# Nanobody variants against the UPF0342 protein TCEL_00292

The surface that this nanobody (VHH) covers is mostly helical, with acidic and basic side chains set among aromatic and aliphatic ones. It belongs to the UPF0342 protein TCEL_00292 from Clostridiaceae. All structures and effects on binding described here are computational predictions, not measurements.

Target sequence: MNIYDKAHELARLLKNSPEVLEYKKMVEKIKQNEENKKIVEDLRKKELEVYSKQLQGIQVSKEELDAINNLYSIIQFNNDIRQYLEAERRFSILWQDIIKILGDAIEIDFNPNL

Starting binder sequence: EVQLVESGGGLVQPGGSLTLSCAASGFVFSLSAMAWYRQAPGKKRELVAYIYDPLLIKYMDSVKGRFTISRDNAKNSVYLQMNSLRAEDTAVYYCAKEFRPLGGFGLEAFAYWGQGTLVTVSS

The predicted pose of the binder on its target:
């Protein structure tokens, strides 16, 4: 009963999962179109900036929110970017579920809210 | 401007049912994941239910089988059907639009919250 043997089994299952395979496929597809790549990169940057401000308790400006909403308005008509975002979301949910399973089992709060 | 307006809260007896609604505006609703959170007095806000599309729905364990989240993209609305209500379900319920930075690895993702609607389960 070796923890590392089971960890390698999980890694192999993840590597071959539909969520990981589809996400990797969509990442490569986005990389092949410079215009789509720029839009995705801009969205990620803006979303990270807003999230960082929320963690710090800094109010997010209307201009920052409008910029993100404008990108989504463009994205709604771009099938490749929509598929990429959907694949990313499915992967993220799988990953979060795995982290929750592990965290619940060991009952350690890695990020305690002080 | 982004607006999330919850409604449908109220006083209900244990075992009863309520339907919460959230009307959304100011963003591309169909591309956004939506969630319901709740906060009881003196407790941390907790995720109750999450929906992106019919294949991507999550519930907290204590509400599984009793609550159903759904959305209507034509009406820019998200709903929470709450059945078999218990005293511990008493809380202010908040509609939330997911705002997820890269990767989603353990980061809080929601940037927008509604005002909340109070649900009280009491005899």
């Amino acid at each position: 009963m070796n923890i590392y043997d089971k960890a390698h089994e999980l890694a192999r299952l993840l590597k071959n999962s539909p969520e990981v395979l589809e996400y990797k496929k969509m990442v490569e597809k986005i990389k092949q179109n410079e215009e789509n790549k720029k839009i995705v990169e801009d969205l990620r940057k803006k979303e990270l900036e807003v999230y960082s401000k929320q963690l710090q308790g800094i109010q997010v400006s209307k201009e920052e929110l409008d910029a993100i909403n404008n990108l989504y308005s463009i994205i709604q008509f771009n099938n490749d970017i929509r598929q990429y975002l959907e694949a990313e979301r499915r992967f993220s949910i799988l990953w979060q579920d795995i982290i929750k399973i592990l965290g619940d089992a060991i009952e350690i709060d890695f990020n305690p809210n002080l | 401007e982004v607006q999330l307006v919850e409604s449908g809260g109220g006083l209900v007896q244990p075992g009863g049912s309520l339907t919460l609604s959230c009307a959304a505006s100011g963003f591309v609703f169909s591309l956004s994941a939506m969630a319901w959170y709740r906060q009881a007095p003196g407790k941390k806000r907790e995720l109750v239910a999450y929906i992106y599309d019919p294949l991507l729905i999550k519930y907290m364990d204590s509400v599984k089988g009793r609550f159903t989240i759904s959305r209507d993209n034509a009406k820019n609305s998200v709903y929470l059907q709450m059945n078999s209500l218990r005293a511990e379900d008493t809380a202010v319920y908040y509609c939330a639009k997911e705002f997820r930075p890269l990767g989603g690895f353990g980061l809080e993702a929601f940037a927008y919250w509604g005002q909340g609607t109070l649900v009280t389960v009491s005899s």

Residues are numbered sequentially along each chain, with no antibody scheme. Each variant alters the parent sequence, meaning the best binder so far, and CDR1, CDR2 and CDR3 are its binding loops.

## 1. F105Y

How does F105Y, in CDR3, look for binding?

Unremarkable: predicted binding is about the same, so the parent sequence stands. F105 rests against target F91 and W95. Tyrosine keeps the F91 contact and hydrogen-bonds to target Y23, but leaves W95, while binder G26 loses its backbone bond to target N69. These gains and losses may cancel.

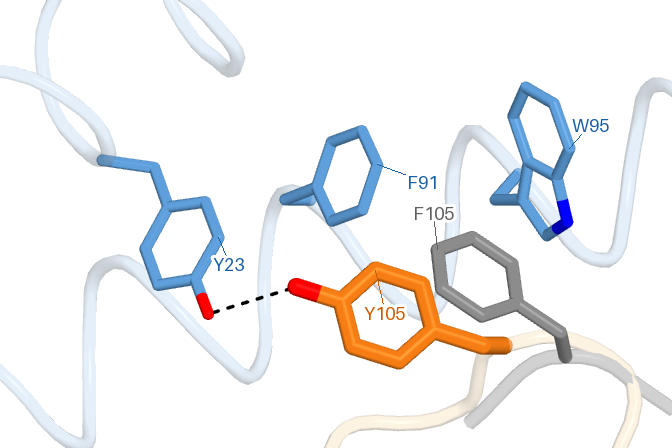
F105Y beside target Y23, F91 and W95, with the old side chain gray, the new one orange and target residues blue. In every panel, a dashed line is a polar contact in that particular model; the text goes by what most predictions agree on, which may be fewer bonds.

## 2. K58N

Does K58N, in CDR2, raise, lower or preserve binding?

It lowers predicted binding sharply and is dropped. K58 lies against target I93 and forms a salt bridge with target D97. Asparagine is shorter and uncharged, so it probably cannot fill either role, although the variant cannot be placed reliably enough to read its contacts.

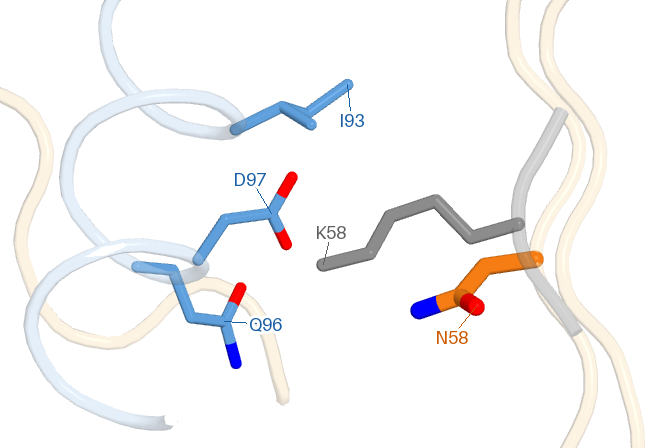
K58N with target I93, Q96 and D97.

## 3. L107A

How should L107A, in CDR3, rank against the parent sequence?

About level in predicted binding, so leucine stays. L107 packs against target Y51, whereas alanine only grazes target Q96, and binder G26 loses its bond to target N69. Neither lost contact seems essential here.

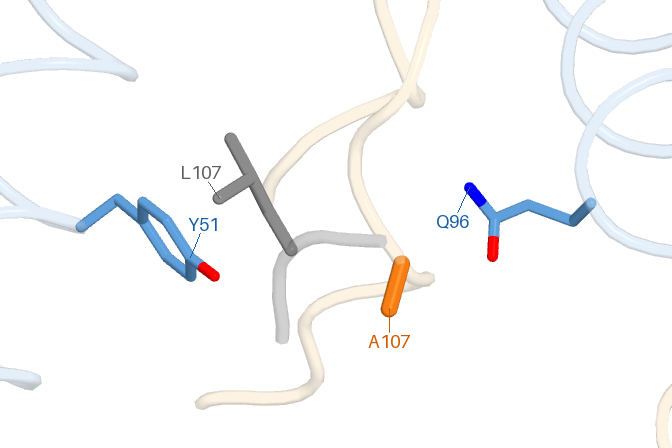
L107A with target Y51 and Q96.

## 4. E98S

After E98S, in CDR3, does binding go down?

Yes, it is predicted to fall, and the change is not kept. E98 forms a salt bridge with target R89, but the short, neutral serine finds no lasting partner. Binder Y50 also loses its hydrogen bond to R89, suggesting that the glutamate helps position this arginine. New packing between binder A111 and target L65 apparently cannot compensate.

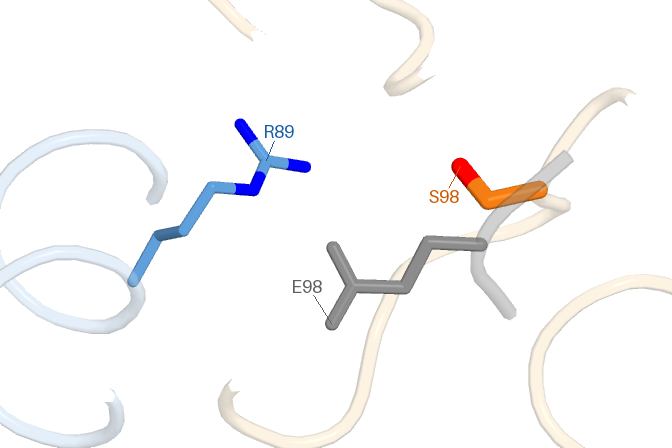
E98S with target R89.

## 5. P101G+F110W

Is the CDR3 pair P101G+F110W affinity-enhancing, affinity-reducing or affinity-neutral?

Roughly affinity-neutral as modelled, and neither change is carried forward. P101 brushes target E47, and glycine stays just as marginal, near target R44 and E47. F110 skims target Q54, while the larger tryptophan makes no consistent contact. There seems to be little to gain or lose at either position in this pose.

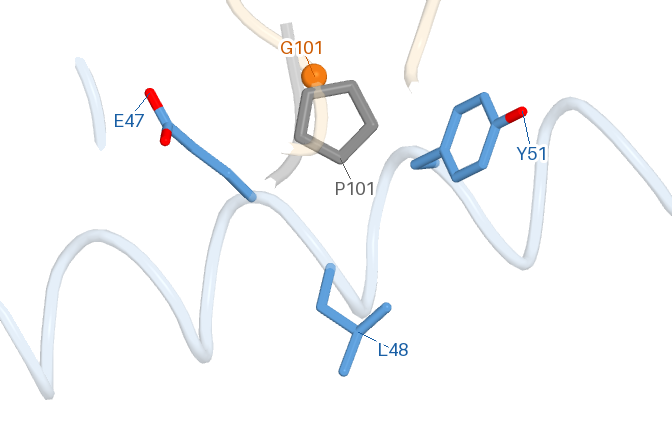
P101G with target E47, L48 and Y51.

## 6. E108M

What is the outlook for binding with E108M, in CDR3?

Computed binding is essentially unchanged, and glutamate remains. E108 has only a glancing contact with target Y51, and methionine has equally light ones with target I93 and Q96. Binder G106 gains a backbone hydrogen bond to Q96 and binder A109 settles against Y51, but these contacts bring no clear benefit.

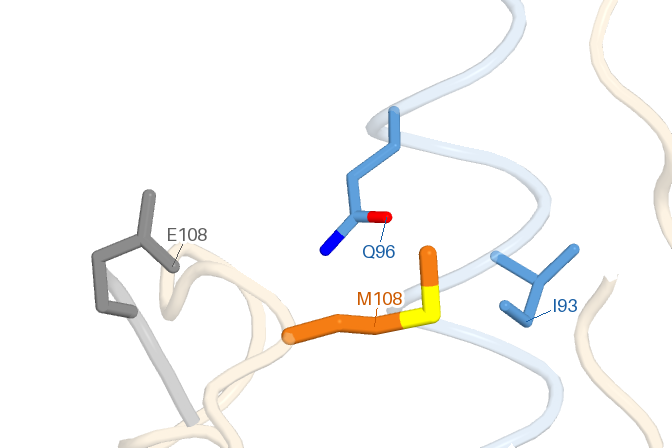
E108M with target I93 and Q96, the old binder laid onto the new pose.

## 7. A33G+F99R

Is binding raised, lowered or preserved by A33G+F99R?

Raised, by prediction, and this variant becomes the parent sequence. In CDR1, position 33 only grazes target R89 as either residue. In CDR3, F99 lies against target E47, V50 and I68, whereas arginine packs against target Y51 and hydrogen-bonds to target Q54. Binder L102 gains contact with E47, and binder Y112 leaves target L65.

Arginine's long chain and polar tip may suit this partly polar patch, but the two changes arrive together and neither can take the credit alone.

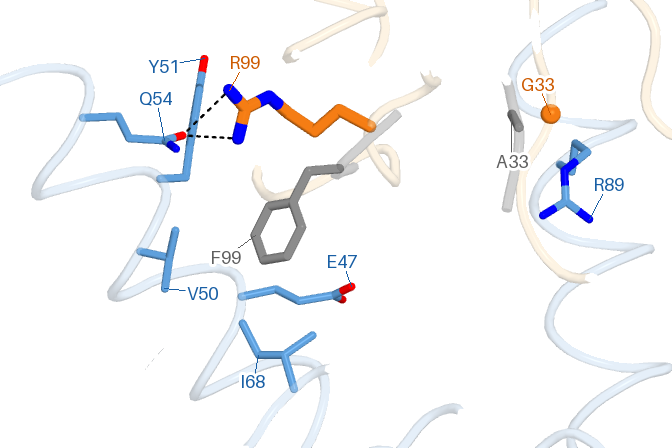
A33G+F99R with target E47, V50, Y51, Q54, I68 and R89.

## 8. Y50D

Where does Y50D, in CDR2, rank relative to the parent sequence?

Far below it in predicted binding, so tyrosine stays. Y50 hydrogen-bonds to target R89 and leans on target I93. With aspartate, no dependable arrangement of the complex emerges. An acid near arginine might look attractive, but this one probably lacks the reach and packing surface of the ring.

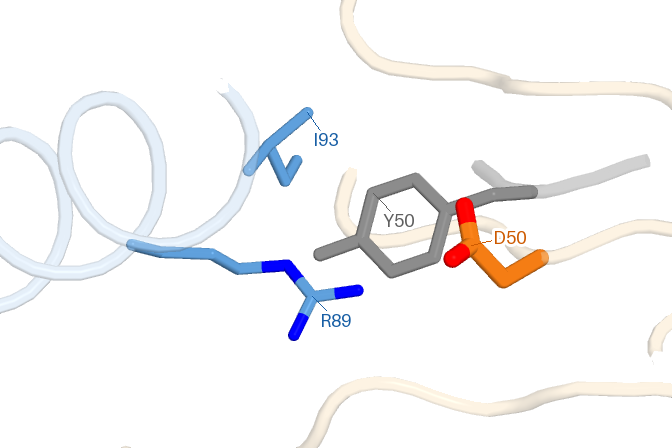
Y50D with target R89 and I93.

## 9. F105Y

With A33G+F99R in place, does F105Y make binding go down?

No, predicted binding goes up instead, and F105Y joins the parent sequence. F105 here contacts target F91, S92 and W95, and tyrosine retains the two aromatic partners. The contacts do not explain the gain. Since the same change is neutral in variant 1, its value appears to depend on the surrounding sequence.

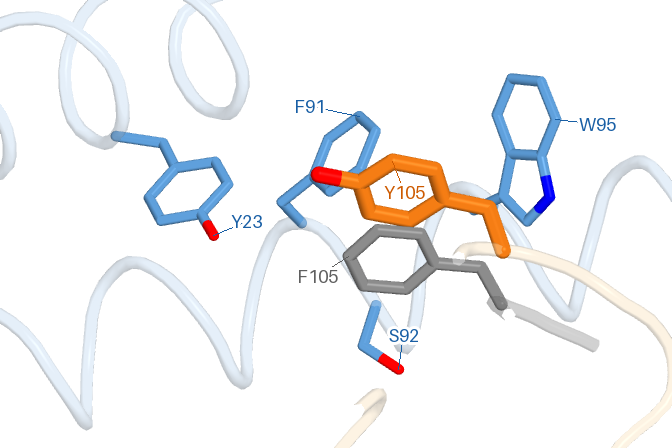
F105Y with target Y23, F91, S92 and W95.

## 10. L102G

Does L102G, in CDR3, count as enhancing, reducing or neutral for affinity?

Enhancing, as computed, and it is carried forward. L102 packs against target E47 and L48, with a backbone hydrogen bond to target R44. With glycine the pose shifts, and the residue only brushes target E88, R89 and S92.

Binder V28 gains packing with target Q76, binder Y50 a hydrogen bond to R89, and binder D53 a salt bridge with target R90. Binder E98, R100 and P101 each give up some packing. A smaller, more flexible residue may let the other loops seat better.

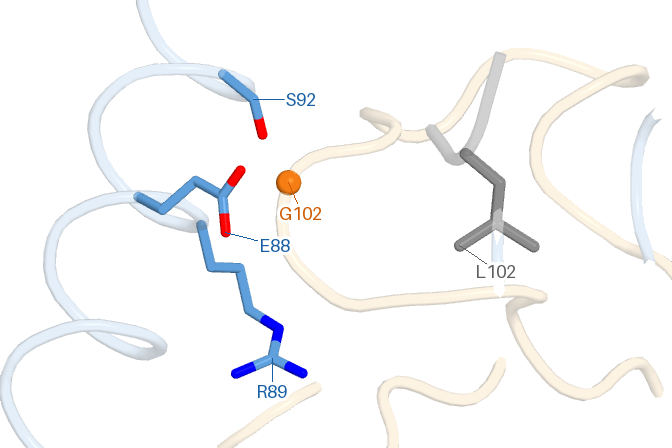
L102G with target E88, R89 and S92, the old binder laid onto the new pose.

## 11. D53E+E98Q

How does D53E+E98Q look for binding?

Poor: modelled binding deteriorates, and the pair is dropped. In CDR2, E53 keeps the salt bridge to target R90 and avoids the close approach of D53 to the like-charged target E86. In CDR3, Q98 reduces the salt bridge with target R89 to a hydrogen bond. Binder K58 also slips off target I93. Losing the charge at position 98 is a plausible cause, consistent with E98S, though this variant does not isolate it.

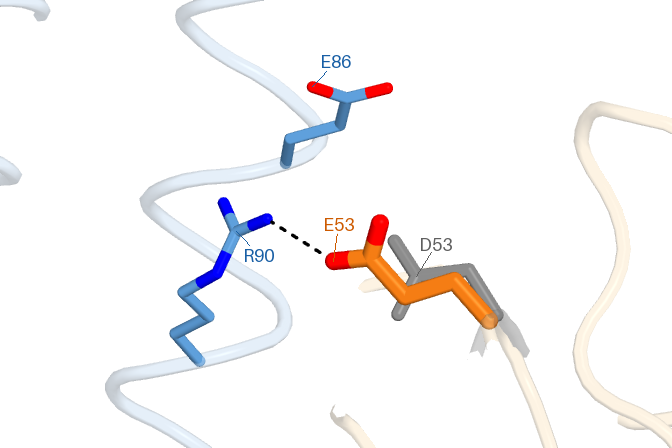
D53E with target E86 and R90.

## 12. L55E+L56S

Does the CDR2 pair L55E+L56S raise, lower or preserve binding?

It lowers predicted binding, so both leucines stay. Position 55 skims target R90 before and after. L56 covers target R89 and I93, whereas serine hardly reaches I93. Binder K58 and P101 lose packing too, and new polar contacts, including a salt bridge from binder K44 to target D109, apparently fall short of replacing it. Lost hydrophobic contact is a reasonable explanation, but either change could contribute.

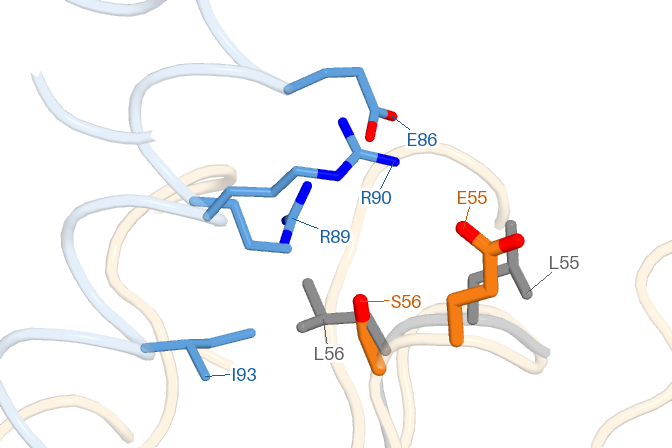
L55E+L56S with target E86, R89, R90 and I93.

## 13. F27T+L55E

How should F27T+L55E rank against the parent sequence?

Below it in computed binding, and it is set aside. Position 27, in CDR1, stays in faint contact with target N69, as position 55 does with target R90. Elsewhere, binder D53 loses its salt bridge to R90, and binder K58 and P101 lose packing with target I93 and L85, respectively. Binder K44 gains the bridge to target D109. The cost may therefore be indirect, through how the loops sit.

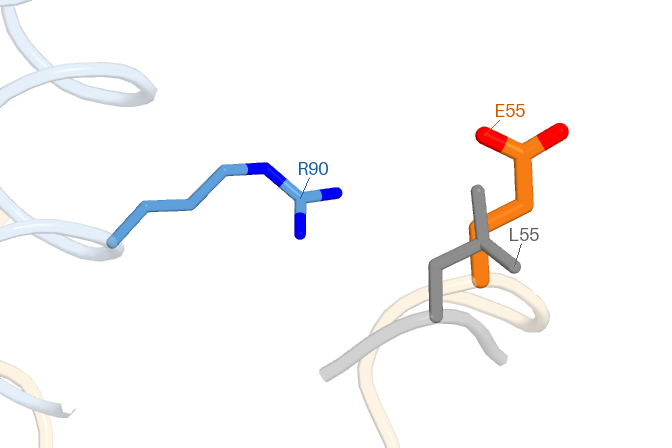
L55E with target R90.

## 14. D53F

Does binding drop after D53F, in CDR2?

Yes, it is expected to drop, so aspartate is retained. D53 pairs with target R90 while lying close to the acidic target E86. Phenylalanine removes both the attraction and the repulsion and makes no stable contact of its own. The salt bridge seems to be worth more than the nearby like charge costs.

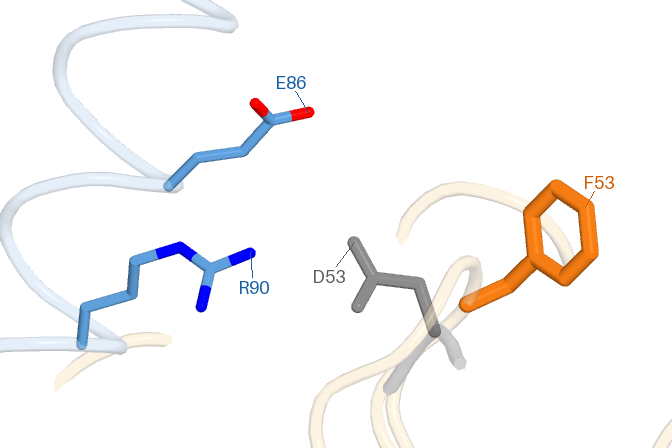
D53F with target E86 and R90.

## 15. K58Q

Is K58Q, in CDR2, affinity-enhancing, affinity-reducing or affinity-neutral?

Affinity-reducing by prediction, and lysine stays. Glutamine preserves the packing with target I93 but loses the salt bridge to target D97. A backbone hydrogen bond to target S92 also passes from binder G104 to G102. Together with K58N, this suggests that the positive charge matters and that length alone is not enough.

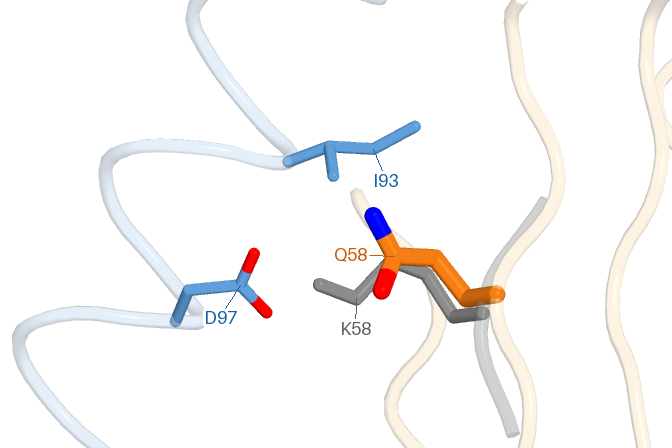
K58Q with target I93 and D97.

## 16. L55E

How does binding look with L55E alone?

Much the same in the prediction, so the parent sequence is unchanged. Leucine and glutamate both only graze target R90, and no salt bridge forms. The losses in variants 12 and 13 thus probably come from L56S and F27T, either by themselves or in combination with L55E.

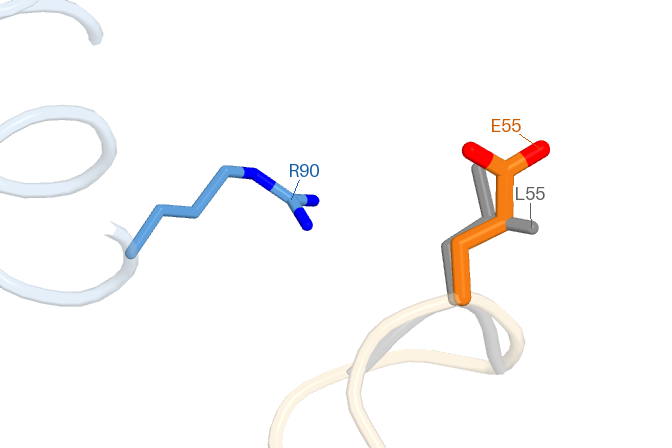
L55E beside target R90.

## 17. P101Y

Is binding raised, lowered or preserved by P101Y, in CDR3?

Lowered, as modelled, so proline is kept. P101 now nestles against target Y72, L85 and R89, and tyrosine holds only Y72. Binder K58 leaves target I93, and binder G104 loses its bond to target S92. The bulky ring probably fits this spot less well than compact proline. The earlier tolerance of glycine comes from a paired change in a pose where P101 has almost no contact.

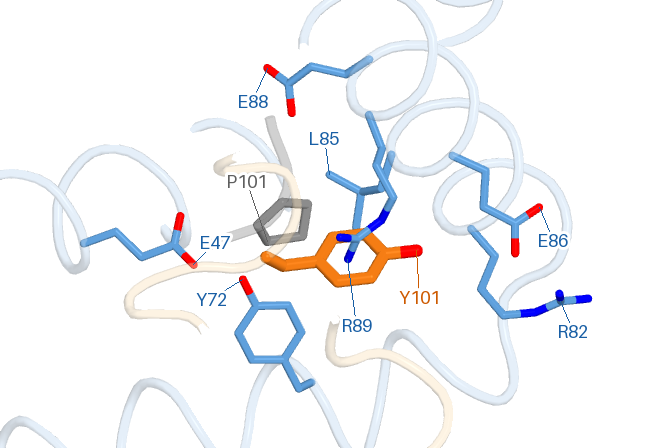
P101Y with nearby target residues, including Y72, L85 and R89.

## The best design and what the target wants

The best design is variant 10, which carries A33G+F99R+L102G+F105Y. Its predicted binding is far better than that of the start, and its interface is modelled with confidence.

Final binder sequence: EVQLVESGGGLVQPGGSLTLSCAASGFVFSLSGMAWYRQAPGKKRELVAYIYDPLLIKYMDSVKGRFTISRDNAKNSVYLQMNSLRAEDTAVYYCAKERRPGGGYGLEAFAYWGQGTLVTVSS

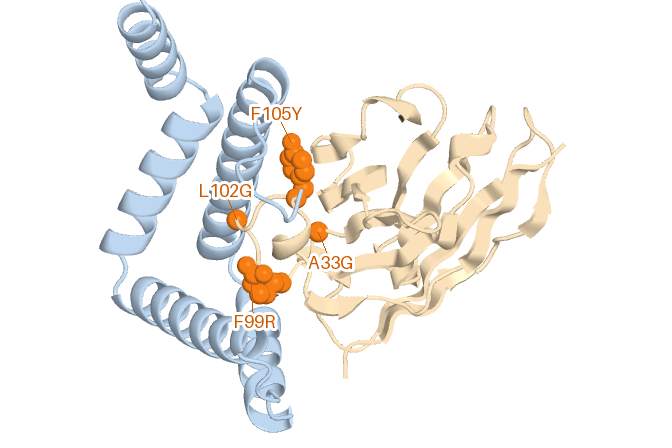
The whole final complex, with the target pale blue, the binder pale orange and side chains that differ from the start as orange spheres.

The predictions favor a binder that matches the charges along one helical stretch of the target: binder E98 for target R89, binder D53 for target R90, and binder K58 for target D97. Around these pairs, they favor tyrosine at binder position 50 and probably leucine at 56, both spanning target R89 and I93. Binder V28 and L31 add hydrophobic contact around target Y72, I75 and Q76, although no variant tests them.

In CDR3, the predictions favor compact proline at 101, glycine at 102, and arginine at 99 together with glycine at CDR1 position 33. With that pair present they also favor tyrosine at 105, which in the final pose lies against target I93, Q96 and D97 and hydrogen-bonds to D97. Binder positions 55, 107 and 108 tolerate the single changes tried.

The predictions argue against neutralizing binder positions 53, 58 or 98, placing short polar side chains at 50 or probably at 27 and 56, and crowding position 101 with a large ring.